# Mutating a minibinder against a Brevundimonas DOMON-like protein

The target was a DOMON-like domain-containing protein from Brevundimonas sp.

Target sequence: MTRQTLTAFGQGRGVVSAITADVISTPSGLHVSFRVDGDLHRVNVPDPASPQRTDGLWRTTCLEVFVHAGEGYYEFNLSPSGQWAAYRFGSYRQGMAEADIGAPTLSTERDDRGFRLTARMELPHDADGRLALSAVIEQTDGAKTYWALAHPSDKPDFHHPDSFVLDLP

Starting minibinder: SEELYALIEEAFVEFLEEQGLDPDDYDDEYFEEFVEIFFENYGDMVDEDDEDLEEEIEEAVDDALFNMLR

Co-folded model of the target and the binder:
């Protein structure tokens, strides 16, 4: 099991010092655990809410999993609040629609050094084993930093085809 | 239409400036790609005959560009 390390786009990490993720294939899908290290007094970490599908979670602190599939991909948005979303795209940022998948199970635990978000997710039946991982971190001053396994563009672009650098066995 | 395209471009530039970004870093190719994505994913939110068109465009562009900038 190899731990994945996300890097901040550009030179600015802001108030978060590290983001790592552990990804495990399961018979039914994925187990993903993101660890965000930093001063949480300076990070907008959404408070717990009723778990439900919710659009626009990426407007604040949000962990994201992309799953390559056929000619397109899926985007999963995972909030520390327990809210989530899943979308299917037919091609790069095109053909966006709600994904027809079961709700992931989320939990978030905070401690004195950061927070951990853990998700148990179904994989779509057409998933081909290529993933991208990313995060939006919103600070309390409103500034945002963008973290991913790869940044193949000169602007943040979590959907970029070259960002799907994690291969599942 | 030219009027709709101009409203979209105006909203695009305004949003970048509000985010503290330099519009000159976003070339015509980027904007053309944005417009394609915008109409594909948000085109149903736009009615050119709506008297609130400019406001609707600003809101939709904000949502679309907020998404595209990550």
């Amino acid at each position: 099991m190899t731990r994945q390390t996300l890097t901040a786009f550009g030179q600015g990490r802001g108030v978060v010092s590290a983001i790592t993720a552990d990804v495990i294939s399961t018979p039914s899908g994925l187990h993903v655990s993101f660890r965000v290290d930093g001063d949480l007094h300076r990070v907008n970490v959404p408070d717990p809410a009723s778990p439900q599908r919710t659009d626009g979670l990426w407007r604040t602190t949000c962990l994201e999993v992309f799953v390559h599939a056929g000619e397109g991909y899926y985007e999963f948005n995972l909030s520390p609040s327990g809210q989530w979303a899943a979308y299917r795209f037919g091609s790069y940022r095109q053909g966006m629609a709600e994904a027809d998948i079961g709700a992931p199970t989320l939990s978030t635990e905070r401690d004195d050094r950061g927070f951990r978000l853990t998700a148990r997710m179904e994989l779509p039946h057409d998933a081909d084993g290529r993933l991208a991982l990313s995060a939006v971190i919103e600070q309390t001053d409103g500034a945002k930093t963008y973290w991913a396994l790869a940044h193949p563009s000169d602007k943040p672009d979590f959907h970029h085809p070259d960002s799907f650098v994690l291969d599942l066995p | 239409s030219e009027e709709l395209y101009a409203l979209i471009e105006e909203a695009f530039v305004e949003f970048l400036e509000e985010q503290g970004l330099d519009p000159d870093d976003y070339d015509d190719e980027y904007f053309e790609e944005f417009v394609e994505i915008f109409f594909e994913n948000y085109g149903d939110m736009v009615d050119e005959d709506d008297e609130d068109l400019e406001e609707e465009i600003e809101e939709a562009v904000d949502d679309a560009l907020f998404n595209m900038l990550r």

All structures and binding effects here were computed, and none was tested by experiment.

## Mutant 1

With p.Glu40Asp and p.Phe66Asp, the predicted affinity class improved over the starting design, making this mutant the incumbent. In binder helix 3, Phe66 had rested against target Trp58, Arg59 and Lys144. Asp66 kept the Trp58 contact and formed a salt bridge with Lys144, plausibly suiting this positively charged patch. In helix 2, Asp40 gained a hydrogen bond to the target's Gly95 backbone, so either mutation could have contributed.

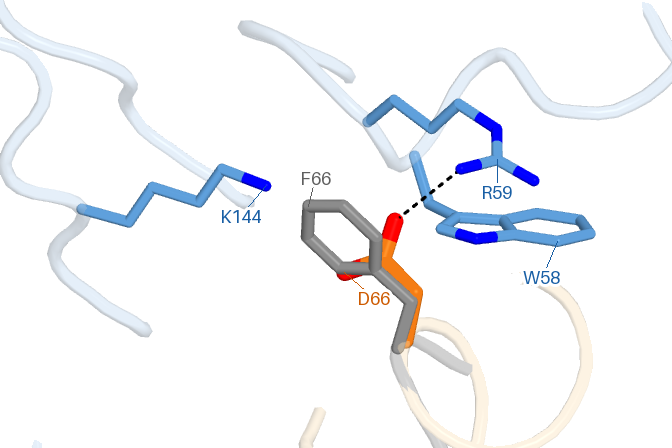
p.Phe66Asp near target Trp58, Arg59 and Lys144, with the old side chain gray, the new one orange and target residues blue. Dashes in these pictures mark polar contacts in a single prediction; the text goes by what most predictions agree on, which may be fewer bonds.

## Mutant 2

Together, p.Gln19Leu and p.Asn67Asp likely disfavored complex formation, and the incumbent stayed. Position 19, in helix 1, made no lasting target contact as either residue. In helix 3, Asp67 added a salt bridge to target Arg93 but sat near target Glu75, where repulsion may have outweighed the gain.

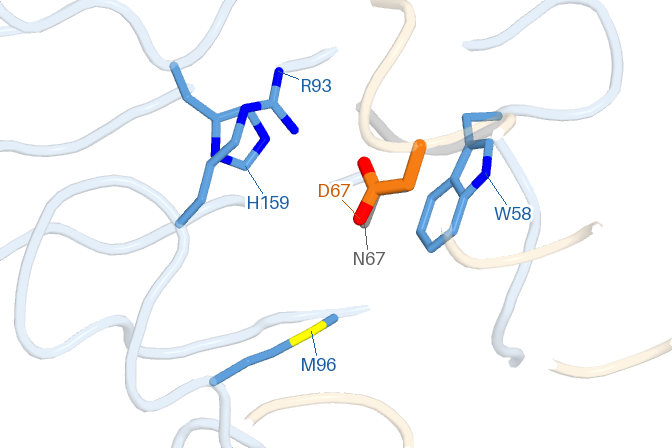
p.Asn67Asp with target Trp58, Arg93, Met96 and His159.

## Mutant 3

On this prediction, p.Ile37Trp with p.Arg70Lys would make binding much weaker, so neither was kept. At the binder's C-terminus, Lys70 preserved arginine's salt bridges to target Glu64 and Glu75. In helix 2, Trp37 replaced packing against target Arg93 with a hydrogen bond to its backbone, while binder Asp40 and Asn41 lost contacts. Both disturbance of that helix and a poorer terminal fit were possible causes.

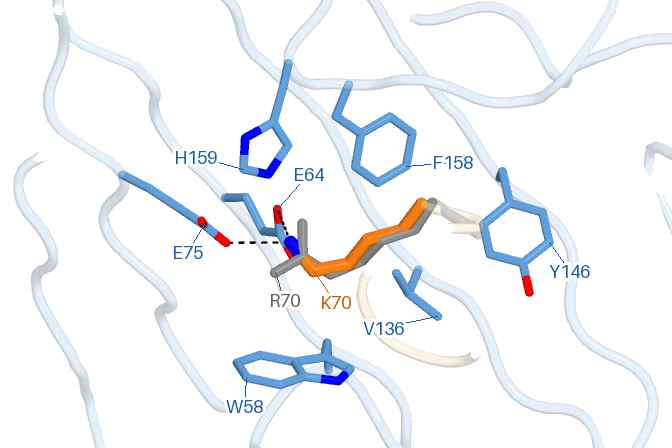
p.Arg70Lys among target Trp58, Glu64, Glu75, Tyr146 and Phe158.

## Mutant 4

Were the binder to take on p.Glu33Leu and p.Asn41Tyr, the expected result would be essentially no change in binding. Within helix 2, Leu33 only grazed the target, as glutamate had. Tyr41 still lay against target Met96 but lost asparagine's hydrogen bonds to the Arg93 and Met96 backbones, suggesting that these were dispensable. The incumbent stood.

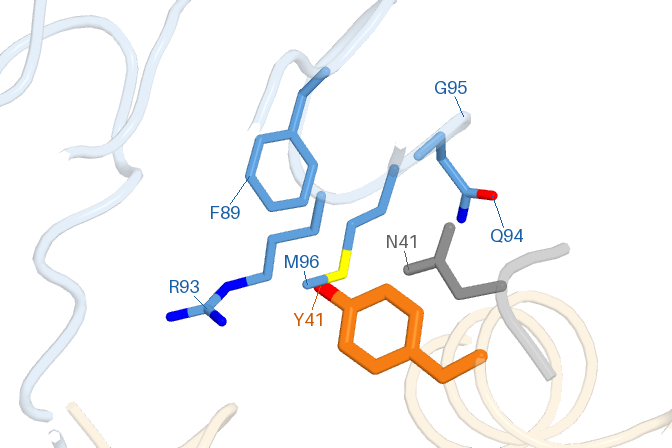
p.Asn41Tyr beside target Arg93, Gln94, Gly95 and Met96.

## Mutant 5

For p.Asp40Glu with p.Met68Phe, the predicted affinity class was about the same, and neither was adopted. Glu40 gave up the hydrogen bond to target Gly95. In helix 3, Phe68 reproduced methionine's packing and main-chain hydrogen bond with target Arg93, so the ring apparently added little.

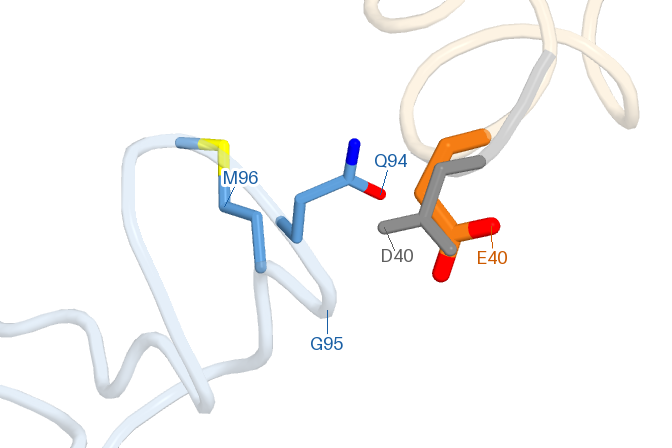
p.Asp40Glu beside target Gln94, Gly95 and Met96.

## Mutant 6

Combining p.Asp40Glu with p.Arg70Lys likely disfavored complex formation, leaving the incumbent in place. Glu40 retained the bond to target Gly95 and had been tolerated in mutant 5, which cast suspicion on Lys70. Its salt bridges survived, so the contacts did not explain the loss. Arginine's flat guanidinium group may fit better between the target's acids and aromatic rings.

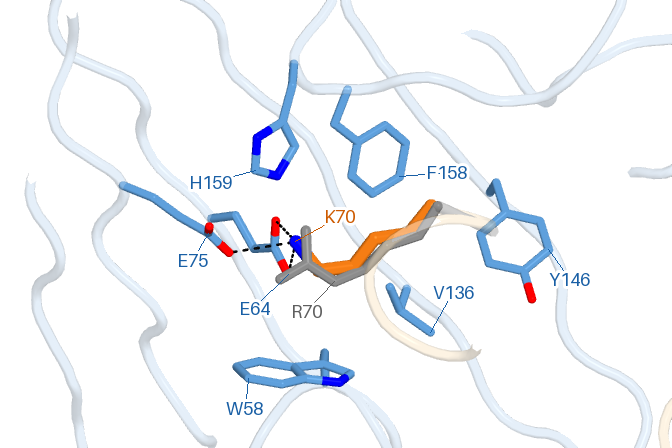
p.Arg70Lys with target Glu64, Glu75, Val136 and Phe158.

## Mutant 7

As modeled, p.Asp63Glu with p.Arg70Glu would make binding far weaker, and both were discarded. Asp63, in helix 3, had paired with target Arg59, but the mutant could not be placed reliably. Charge reversal was the likelier cause, since Glu70 would face target Glu64 and Glu75.

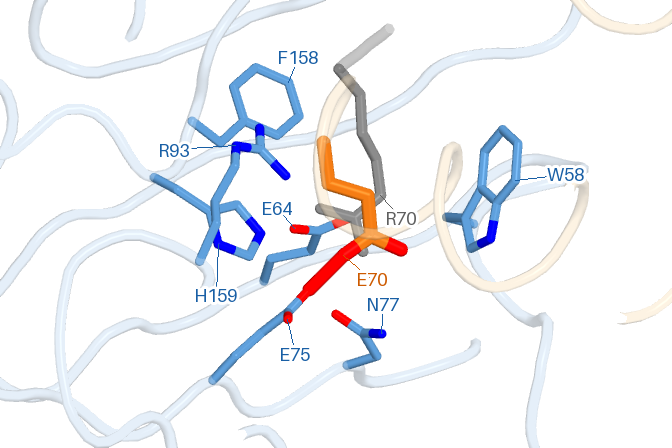
p.Arg70Glu with target Trp58, Glu64, Glu75 and Arg93.

## Mutant 8

Were the binder to acquire p.Gln19Leu and p.Ile37Tyr, the predicted result would be improved binding, and this mutant became the incumbent. Unlike glutamine, Leu19 nestled against target Lys144 and hydrogen-bonded to it, backbone to backbone. Tyr37 lost isoleucine's contact with target Arg93, binder Asp40 let go of target Gln94 and Gly95, and binder Leu69 reached target Pro156. Leu19 had made no such contacts in mutant 2, so its role seemed to depend on the accompanying mutation.

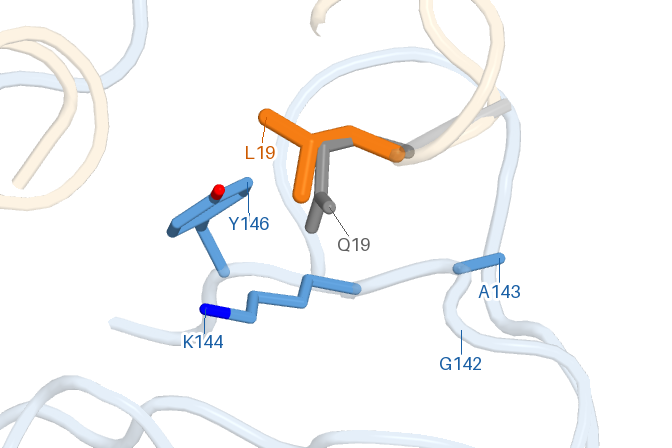
p.Gln19Leu near target Gly142, Ala143, Lys144 and Tyr146, with the old binder superposed on the new pose.

## Mutant 9

With p.Asn67Lys and p.Leu69Arg, the predicted affinity class was severely compromised, and the incumbent remained. Asn67 had contacted target Trp58 and Arg93, and Leu69, in the terminal loop, had leaned on target Pro156. No dependable binding mode emerged, perhaps because the added positive charge was unwelcome near target Arg59 and Arg93.

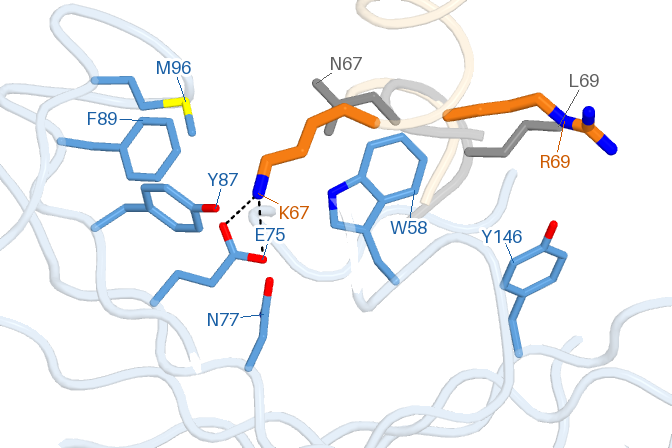
p.Asn67Lys and p.Leu69Arg with target Trp58, Glu75, Phe89 and Tyr146.

## Mutant 10

The pair p.Glu18Ser and p.Arg70His likely disfavored complex formation strongly and was dropped. The mutant's position on the target was uncertain. Glu18, in helix 1, had only skimmed target Gly142 and Ala143, whereas Arg70 had bridged to target Glu64 and Glu75. Histidine, shorter and mostly neutral, probably could not replace it, though serine may also have mattered.

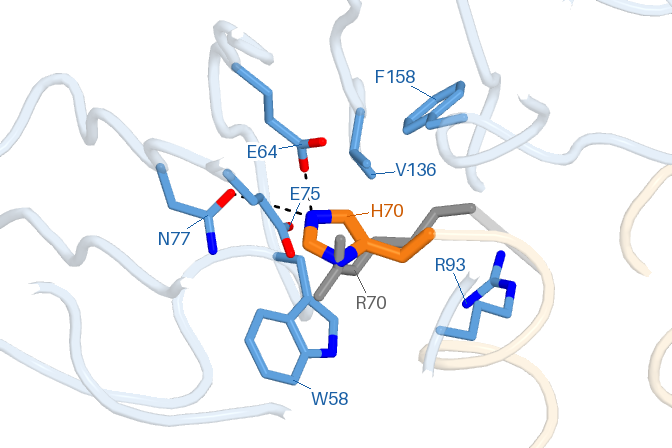
p.Arg70His with target Trp58, Glu64, Glu75 and Phe158.

## Mutant 11

By this estimate, p.Leu19Gln with p.Gly20Glu would make binding much weaker, so the incumbent held. Gln19 bonded to the target's Lys144 backbone but lost leucine's packing and main-chain pairing. In the adjoining loop, Glu20 lacked glycine's faint contact with target Ala143 and may have restricted the turn. Binder Leu69 also left target Pro156.

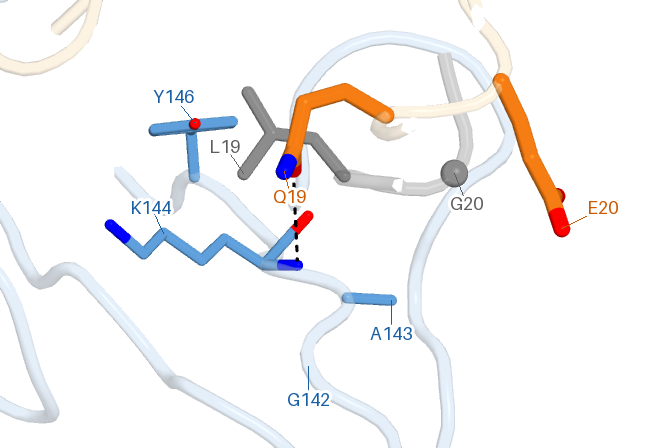
p.Leu19Gln and p.Gly20Glu beside target Gly142, Ala143, Lys144 and Tyr146.

## Mutant 12

Were the binder given p.Asp27Glu and p.Asp66Ile, the computed result would be a large loss of binding, and neither was retained. Loop position 27 stayed clear of the target. Ile66 exchanged the salt bridge with target Lys144 for packing on Tyr146 and Pro156. The binder shifted, its helix 1 meeting target Lys155 while Leu19 left target Lys144, suggesting that Asp66 had helped hold its orientation.

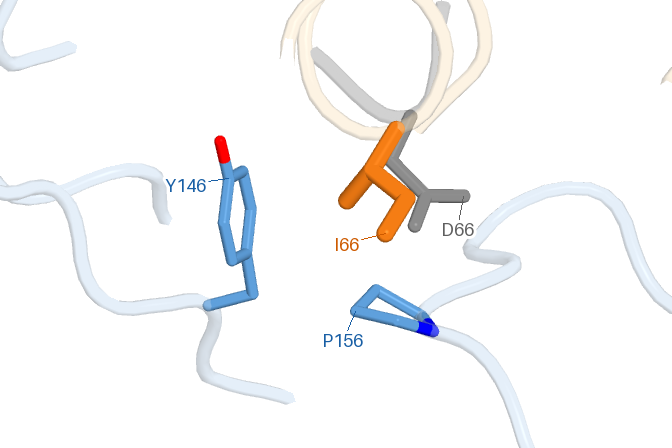
p.Asp66Ile near target Tyr146 and Pro156, with the old binder superposed on the new pose.

## Mutant 13

For p.Glu18Ile with p.Met68Asn, the predicted affinity class was badly compromised, and the incumbent stayed. Ile18 remained peripheral. Asn68 lost the main-chain hydrogen bond to target Arg93, and neighboring Leu69 lost its hold on target Pro156. Since Phe68 had been tolerated, a large hydrophobic residue may be needed here to position the binder's tail.

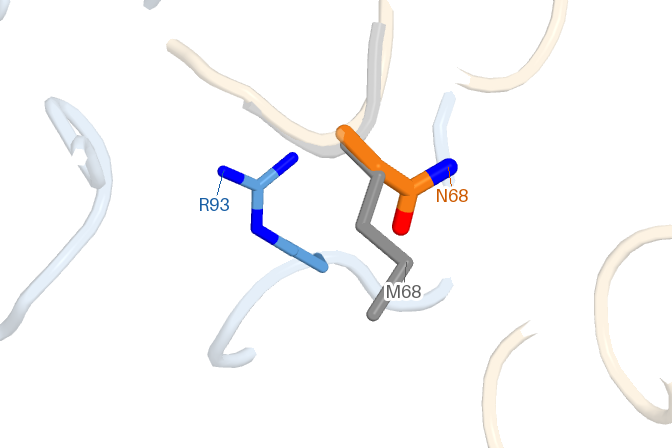
p.Met68Asn beside target Arg93.

## Mutant 14

Together, p.Leu19Ile and p.Asn67Asp likely favored complex formation, and both entered the incumbent. Ile19 preserved leucine's contacts with target Lys144. Asp67 replaced packing on target Trp58 with a hydrogen bond and formed a salt bridge with target Arg59, which also gained contacts from binder Tyr42 and Asp63. The unfavorable approach to target Glu75 seen in mutant 2 was absent, possibly explaining the different outcome.

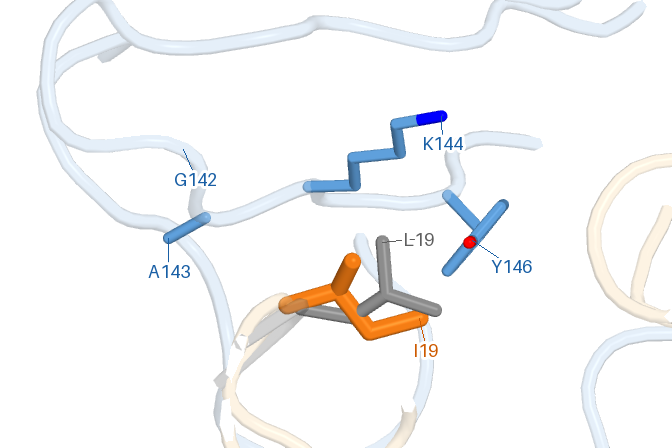
p.Leu19Ile with target Gly142, Ala143, Lys144 and Tyr146.

## Mutant 15

On this prediction, p.Ile19Phe with p.Glu56Leu would make binding far weaker, so both were set aside. Phe19 still touched target Lys144 but lost the backbone pairing, perhaps because its ring held the chains apart. Position 56, in helix 3, had no persistent target contact either way, although an indirect effect remained possible.

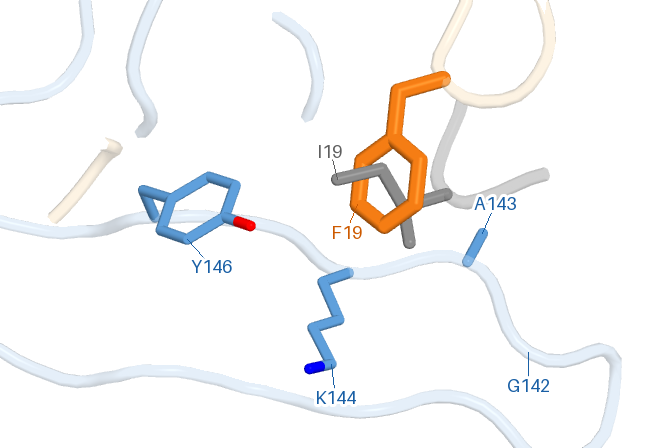
p.Ile19Phe with target Gly142, Ala143, Lys144 and Tyr146.

## Mutant 16

Were the binder to take on p.Asp63Glu and p.Asp67Asn, the expected result would be little change in binding, and the incumbent stood. Both positions lost their salt bridges to target Arg59, and Asn67 returned to packing on target Trp58. New packing by binder Asp66 on those target residues may have compensated. The bridges thus appeared optional, and Asp67 could not take sole credit for mutant 14.

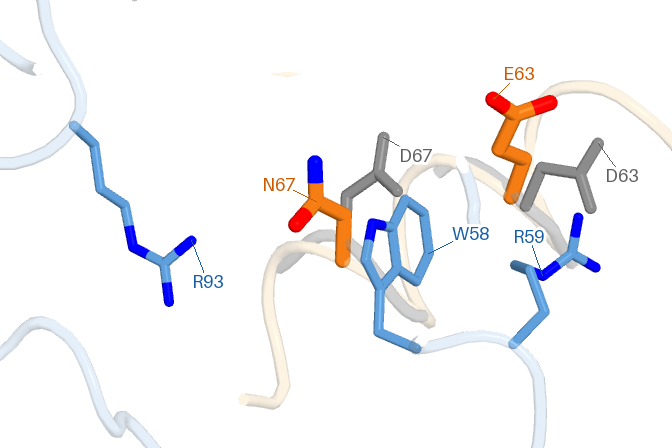
p.Asp67Asn and p.Asp63Glu with target Trp58, Arg59 and Arg93.

## Mutant 17

With p.Glu18Ser and p.Leu69Val, the predicted affinity class was sharply compromised, and neither was kept. Ser18 stayed at the interface's edge. The shorter Val69 touched target Tyr146 instead of Pro156, and binder Arg70 lost contact with target Val136. A displaced tail was a plausible cause, though every mutant that replaced Glu18 had also fared poorly.

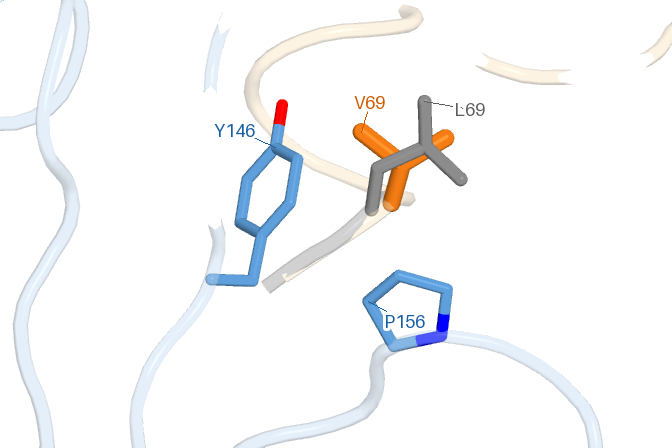
p.Leu69Val near target Tyr146 and Pro156.

## Mutant 18

Combining p.Ile19Phe with p.Asp67Asn likely disfavored complex formation heavily, and the incumbent remained. The model offered no trustworthy arrangement in which to follow the former contacts with target Lys144, Trp58 and Arg59. Asn67 had been tolerated in mutant 16, whereas Phe19 had accompanied a large predicted loss in mutant 15, again implicating the ring.

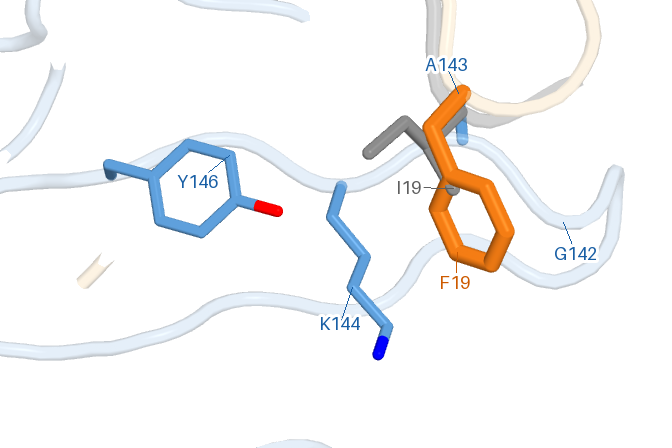
p.Ile19Phe beside target Gly142, Ala143, Lys144 and Tyr146.

## What the predictions favored

The best design was mutant 14, carrying p.Gln19Ile, p.Ile37Tyr, p.Glu40Asp, p.Phe66Asp and p.Asn67Asp. It was predicted to bind far better than the starting design, with a confidently modeled interface.

Final minibinder: SEELYALIEEAFVEFLEEIGLDPDDYDDEYFEEFVEYFFDNYGDMVDEDDEDLEEEIEEAVDDALDDMLR

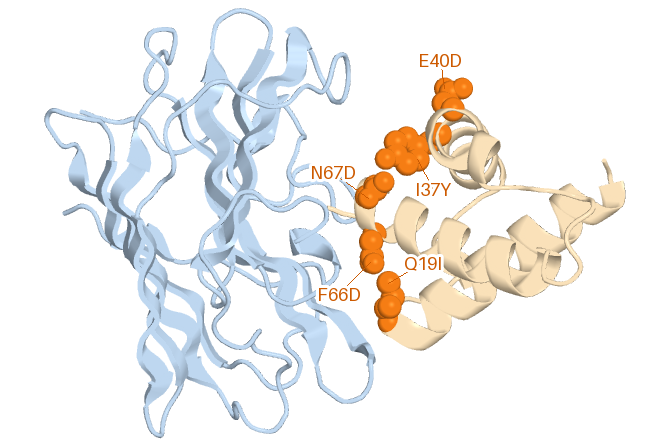
The final complex, with the target pale blue, the binder pale orange and side chains differing from the start as orange spheres.

Because mutations came in pairs, individual preferences remained inferences. The clearest was for binder Arg70, which paired with target Glu64 and Glu75 while lying against Trp58, Val136 and Phe158. Mutants with lysine, histidine or glutamate there all fared worse. Just before it, the predictions favored methionine or phenylalanine at binder position 68, beside target Arg93, and leucine at 69, against target Pro156.

Target Lys144 was best served by aspartate at binder position 66 and an aliphatic isoleucine or leucine at 19. Near target Trp58 and Arg59, the binder could use aspartate or glutamate at 63 and, depending on context, aspartate or asparagine at 67. Binder Asp25, Tyr26 and Tyr30 contacted target Lys155, and binder Tyr42 bonded to target Arg59, but these positions were never varied. Binder positions 33, 40 and 41 appeared permissive.

The predictions favored keeping binder Glu18 and Gly20, and avoiding phenylalanine or glutamine at 19, a hydrophobic residue at 66, added positive charge at 67 and 69, smaller side chains at 68 and 69, and any of the tested replacements for Arg70.